Antibody Fv design against UPF0145 protein BRADO6695

Target, UPF0145 protein BRADO6695 from Bradyrhizobium sp.: MEPSMIVVTTENVTGYRTVRMLGQCFGVVVRSRGIGGNFIASLRSIVGGEIHEYTQMLEEARRHALDRLVHNATSMGANAIVMMRFDSAEIGQTMSEIVAYGTAAVIEPAR

Starting antibody Fv: VH: QITLKESGPTLVKPTQTLTLTCTFSGFLSLALNFEISWIRQPPGKALEWLALIRDYGPNKNNPSLKSRLTVTKDTSKNQVVLTMTNMDPVDTATYYCARPGLFYAPDYWGQGTLVTVSS VL: DIQMTQSPSSLSTSVGDRVTITCRASQGIDDELAWYQQKPGKAPKLLIYEASTLQSGVASRFSGSGSGTDFTFTISSLQPEDVATYFCQQSDSYPLTFGQGTKLEIK

The site combines the target's N-terminal loop with a helical face from Q56 to H71. Antibody residues carry HC (heavy chain) or LC (light chain), and unprefixed residues are the target's. Numbering is sequential along each chain.

At the start, HC L102 and HC F103 in CDR-H3 lie against the helix around D67 and H71. HC E35 forms a salt bridge with R63, HC R54 forms another with E60, and CDR-H1 runs beside M5 and I6. All effects on binding are estimated from modeled structures, and none has been tested experimentally. Each trial is compared with the reference, the best design so far.

Trial 1. P to S at HC position 58, with E to D at LC position 32, gives a predicted loss. The shorter LC D32 trades a hydrogen bond and packing with H64 for a salt bridge to R31, while HC S58 loses proline's faint contact with E59. Either substitution could be responsible, and neither is kept.

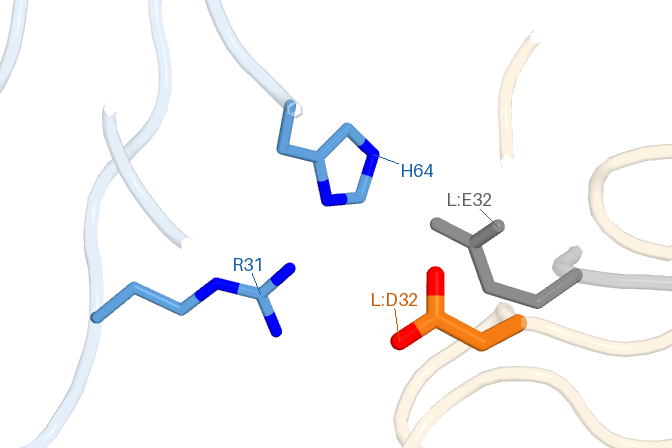
E to D at LC position 32 with target R31 and H64, showing the old side chain in gray, the new in orange and target residues in blue. These views use one predicted model apiece and draw its polar contacts as dashes; the text goes by what most predictions agree on, which may be fewer bonds.

Trial 2. A to S at HC position 31 and Y to F at LC position 94 leave predicted affinity about the same. The serine gains a hydrogen bond to S4, while phenylalanine, lacking tyrosine's hydroxyl, loses one to E60. These effects may cancel, or both may be small. The reference stands.

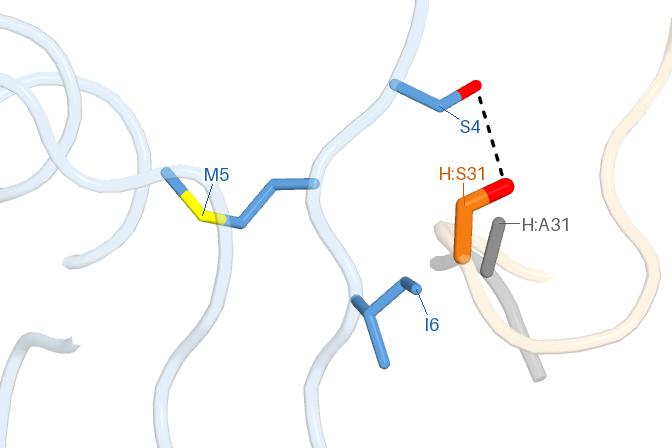
A to S at HC position 31, with target S4, M5 and I6.

Trial 3. L to N at HC position 30, with F to Y at HC position 103, is predicted to be severely damaging. HC F103 had rested on H64, D67, R68 and H71, and HC L30 had brushed I6, V7 and V13. The variant cannot be placed reliably, so contacts cannot show which added polar group is at fault. Both substitutions are dropped.

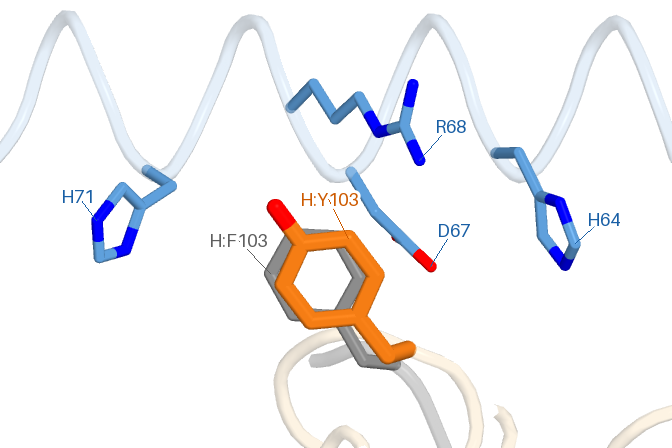
F to Y at HC position 103, with target H64, D67, R68 and H71.

Trial 4. With G to F at HC position 57 and K to R at HC position 60, both in CDR-H2, predicted affinity is higher. Where glycine made no lasting contact, the ring covers R62, R63 and L66, whose hydrocarbon portions suit an aromatic partner. The arginine turns lysine's marginal contact with E60 into a salt bridge. Both plausibly contribute, and both enter the reference.

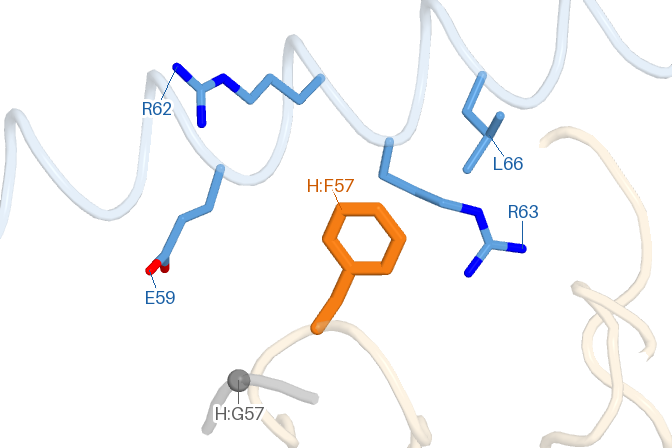
G to F at HC position 57, with target E59, R62, R63 and L66.

Trial 5. A to S at HC position 31 and R to Y at HC position 60 make the antibody less likely to bind, by the model. The neutral tyrosine gives up the salt bridge to E60, and the serine only grazes M5. The missing charge is a likely cause, though it is not tested alone. Neither is kept.

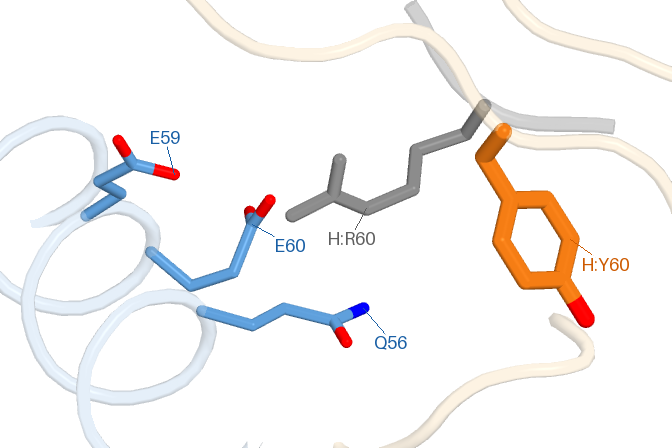
R to Y at HC position 60, with target Q56, E59 and E60.

Trial 6. R to Y at HC position 99, with E to S at LC position 32, brings a large predicted loss. HC R99 had lightly touched E2, P3 and S4, and LC E32 had hydrogen-bonded to H64. Serine may be too short for that bond, but there is no dependable model of the new complex to explain the result. The reference is unchanged.

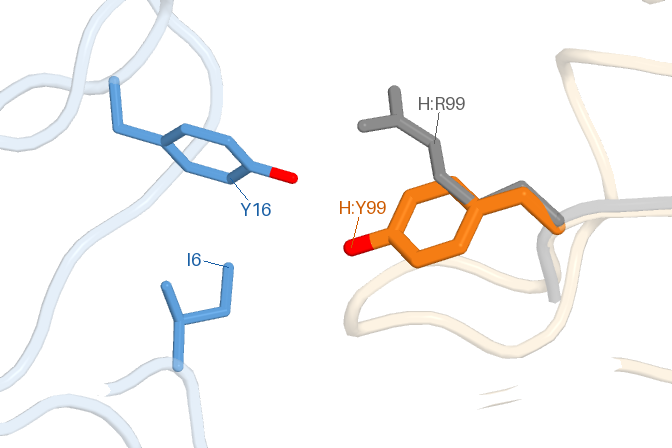
R to Y at HC position 99, with the old binder laid onto the new pose and target I6 and Y16 drawn.

Trial 7. Y to F at LC position 94, now alone, is predicted to be harmless. The hydrogen bond to E60 disappears and the ring hardly meets that residue, so the hydroxyl appears dispensable. With no advantage to the substitution, the reference retains tyrosine.

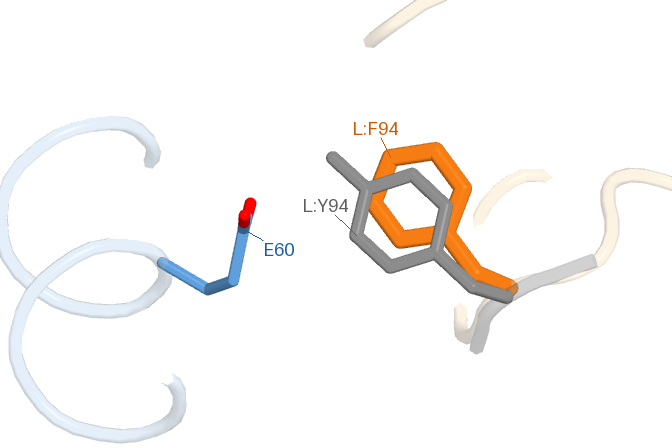
Y to F at LC position 94, with target E60.

Trial 8. After L to D at HC position 102, predicted affinity is far lower. Leucine had nestled against D67, V70 and H71, and the variant finds no convincing position on the target. A carboxylate here would probably repel D67 and forfeit the nonpolar contact with V70. Leucine stays.

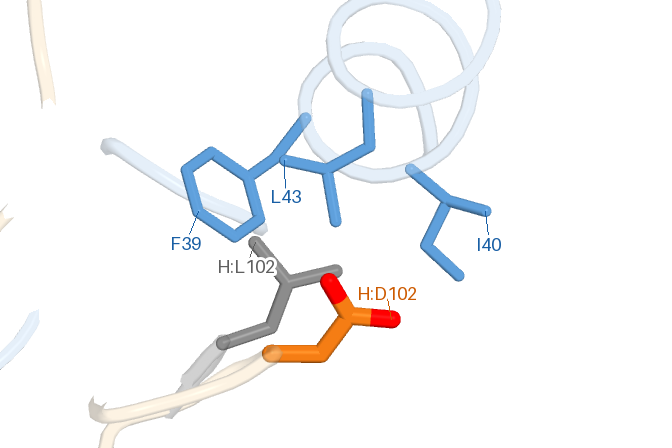
L to D at HC position 102, with the old binder laid onto the new pose and target F39, I40 and L43 drawn.

Trial 9. E to D at LC position 32, by itself, gives a slight predicted loss and is dropped. Glutamate hydrogen-bonds to H64 and lies against it, whereas aspartate scarcely reaches it. Since the charge is the same, length seems to be what matters.

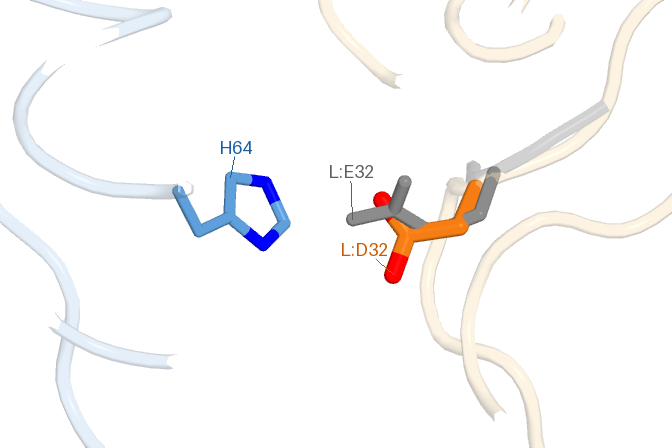
E to D at LC position 32, with target H64.

Trial 10. F to W at HC position 57 and Y to E at HC position 104 are together predicted to be harmful. Tryptophan preserves the contacts with R62, R63 and L66 and adds F86, but glutamate loses tyrosine's packing against R63. The salt bridges from HC R54 and HC R60 to E60 also vanish. This casts suspicion on the glutamate without clearing the tryptophan, and neither is kept.

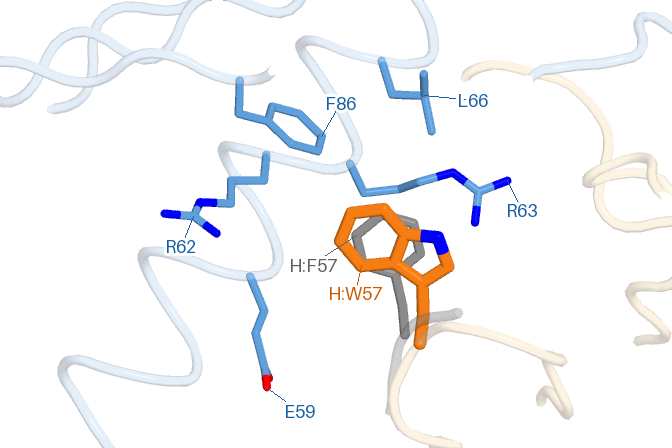
F to W at HC position 57, with target R62, R63, L66 and F86.

Trial 11. N to R at HC position 33 lowers predicted affinity. Asparagine had hydrogen-bonded to S4. Arginine reaches D67 for a salt bridge but brings its positive charge near R63. The antibody shifts and HC L32 loses its backbone hydrogen bond to M5, suggesting that repulsion and bulk outweigh the new pairing. The reference stands.

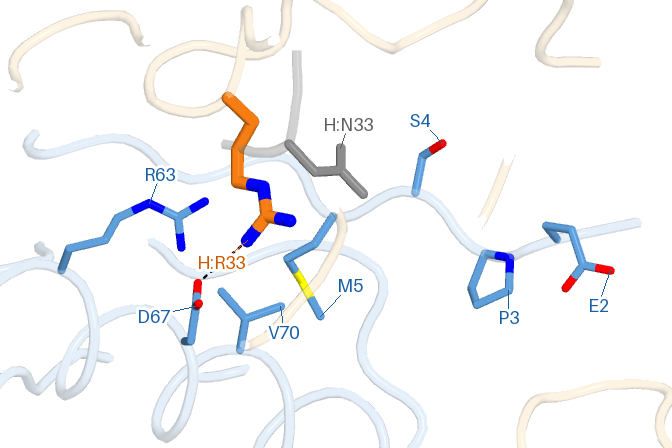
N to R at HC position 33, with target S4, M5, R63 and D67.

Trial 12. A to S at HC position 31, with F to G at HC position 57, is predicted to be damaging. The ring's contacts with R62, R63 and L66 are gone, the serine finds no stable partner, and the antibody moves on the target. Removal of the ring is the likelier cause, consistent with trial 4. Both are discarded.

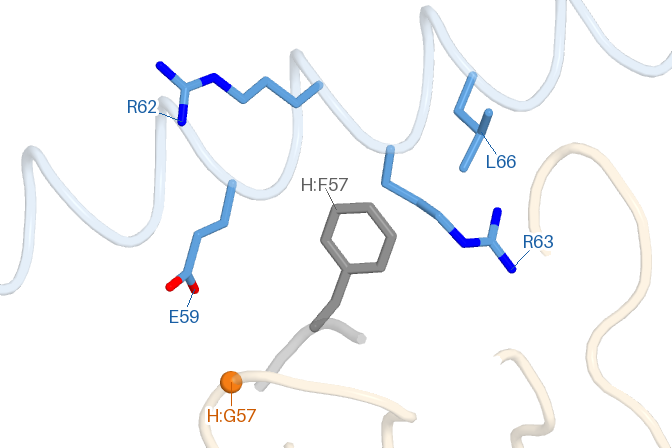
F to G at HC position 57, with target E59, R62, R63 and L66.

Trial 13. P to S at HC position 58, alone, yields a predicted gain and enters the reference. Proline merely rested against E59, whereas serine, which has a hydroxyl and a free backbone NH, hydrogen-bonds to it through both side chain and backbone. HC R54 also gains a salt bridge to E59. The same serine made no stable contact in trial 1, so its benefit may depend on the neighboring HC F57 and HC R60.

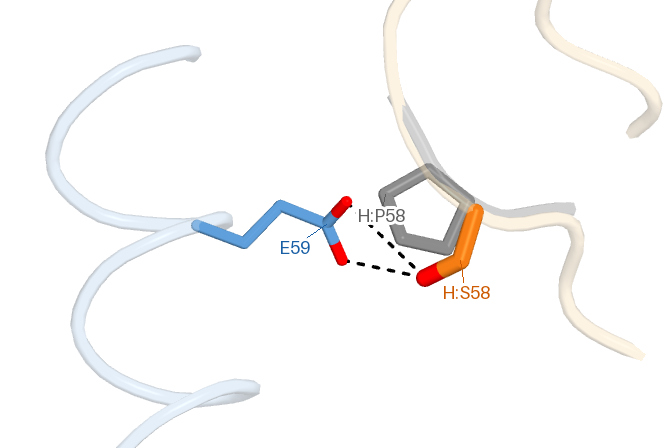
P to S at HC position 58, with target E59.

Trial 14. N to Q at HC position 33 and Y to F at LC position 94 are predicted to be tolerated, with essentially no change. Asparagine only skims S4 in this reference, while glutamine hydrogen-bonds to the M5 backbone. LC F94 still lies against E60 but cannot hydrogen-bond to it. The exchange appears even, and neither is carried forward.

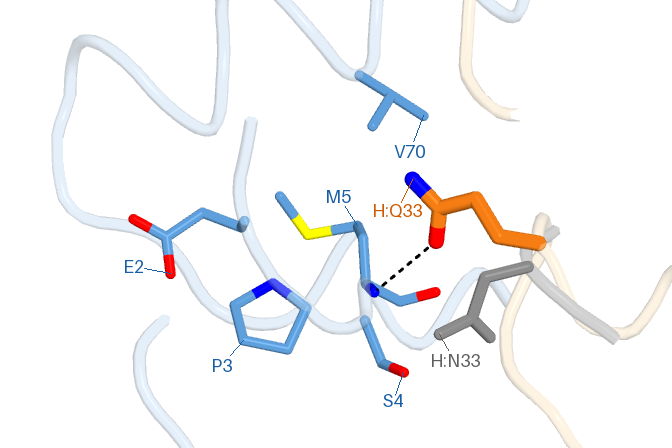
N to Q at HC position 33, with target E2, P3, S4, M5 and V70.

Trial 15. P to T at HC position 100 and P to F at HC position 106 are predicted to be slightly helpful, and both join the reference. Neither proline had a lasting target contact, and of the replacements only threonine even grazes R63. The effect may be indirect, through the shape of CDR-H3: HC G101 gains a backbone hydrogen bond to R63, and HC Y104 moves its hydrogen bond from R63 to E60. LC E32, however, loses its bond to H64.

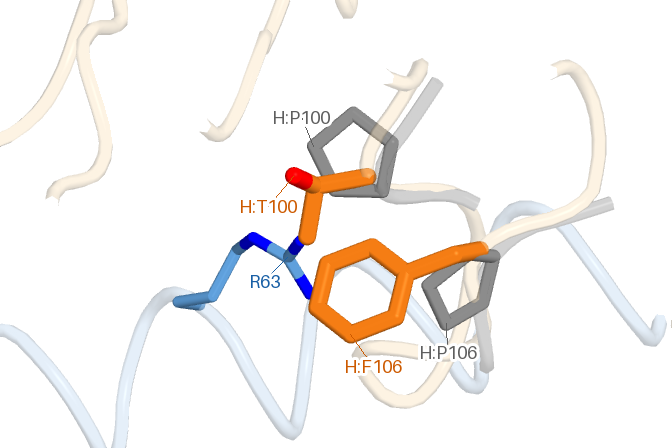
P to T at HC position 100 and P to F at HC position 106, with target R63.

Trial 16. With F to Q at HC position 57 and Q to N at LC position 27, predicted affinity is lower. The ring had covered E59, R63 and L66, but glutamine only brushes E59, and the binding pose changes. LC position 27 has no persistent target contact before or after, which points to the lost ring as the probable cause. Neither is kept.

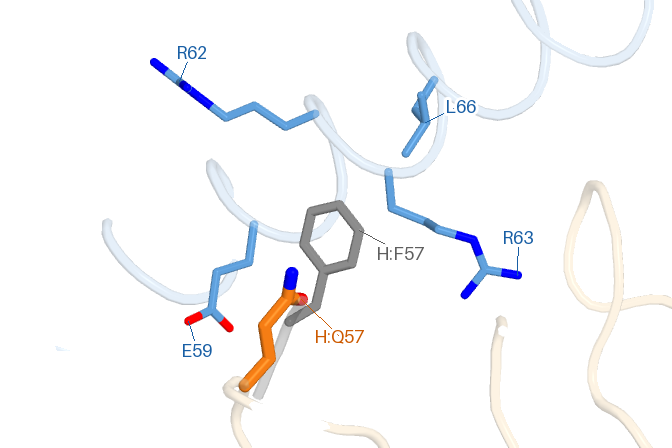
F to Q at HC position 57, with target E59, R62, R63 and L66.

The best design overall is the reference from trial 15: VH: QITLKESGPTLVKPTQTLTLTCTFSGFLSLALNFEISWIRQPPGKALEWLALIRDYFSNRNNPSLKSRLTVTKDTSKNQVVLTMTNMDPVDTATYYCARTGLFYAFDYWGQGTLVTVSS VL: DIQMTQSPSSLSTSVGDRVTITCRASQGIDDELAWYQQKPGKAPKLLIYEASTLQSGVASRFSGSGSGTDFTFTISSLQPEDVATYFCQQSDSYPLTFGQGTKLEIK

It differs from the start by HC F57, HC S58, HC R60, HC T100 and HC F106. Its predicted affinity is far higher, and its interface is modeled with moderate confidence.

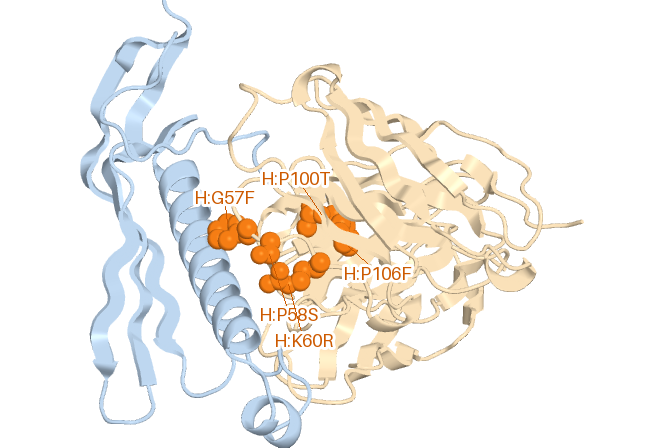
The final complex, with the target pale blue, the antibody pale orange and side chains that differ from the start as orange spheres.

The predictions favor nonpolar side chains along the target helix: HC L102 against V70 and H71, HC F103 between H64 and H71, and aromatic rings at HC position 57, over R63 and L66, and HC position 104, beside R63. The acidic pair E59 and E60 is best met by positive charges and hydrogen-bond donors, here HC R54, HC S58 and HC R60, while HC E35 pairs with R63. Glutamate is slightly preferred to aspartate at LC position 32, and LC position 94 accepts tyrosine or phenylalanine.

The clearest things to avoid are aspartate at HC position 102, next to D67, and arginine at HC position 33, next to R63. Paired substitutions also argue, less directly, against removing the rings at HC positions 57 and 104 or the charge at HC position 60. The combinations of HC N30 with HC Y103 and of HC Y99 with LC S32 both bring large predicted losses.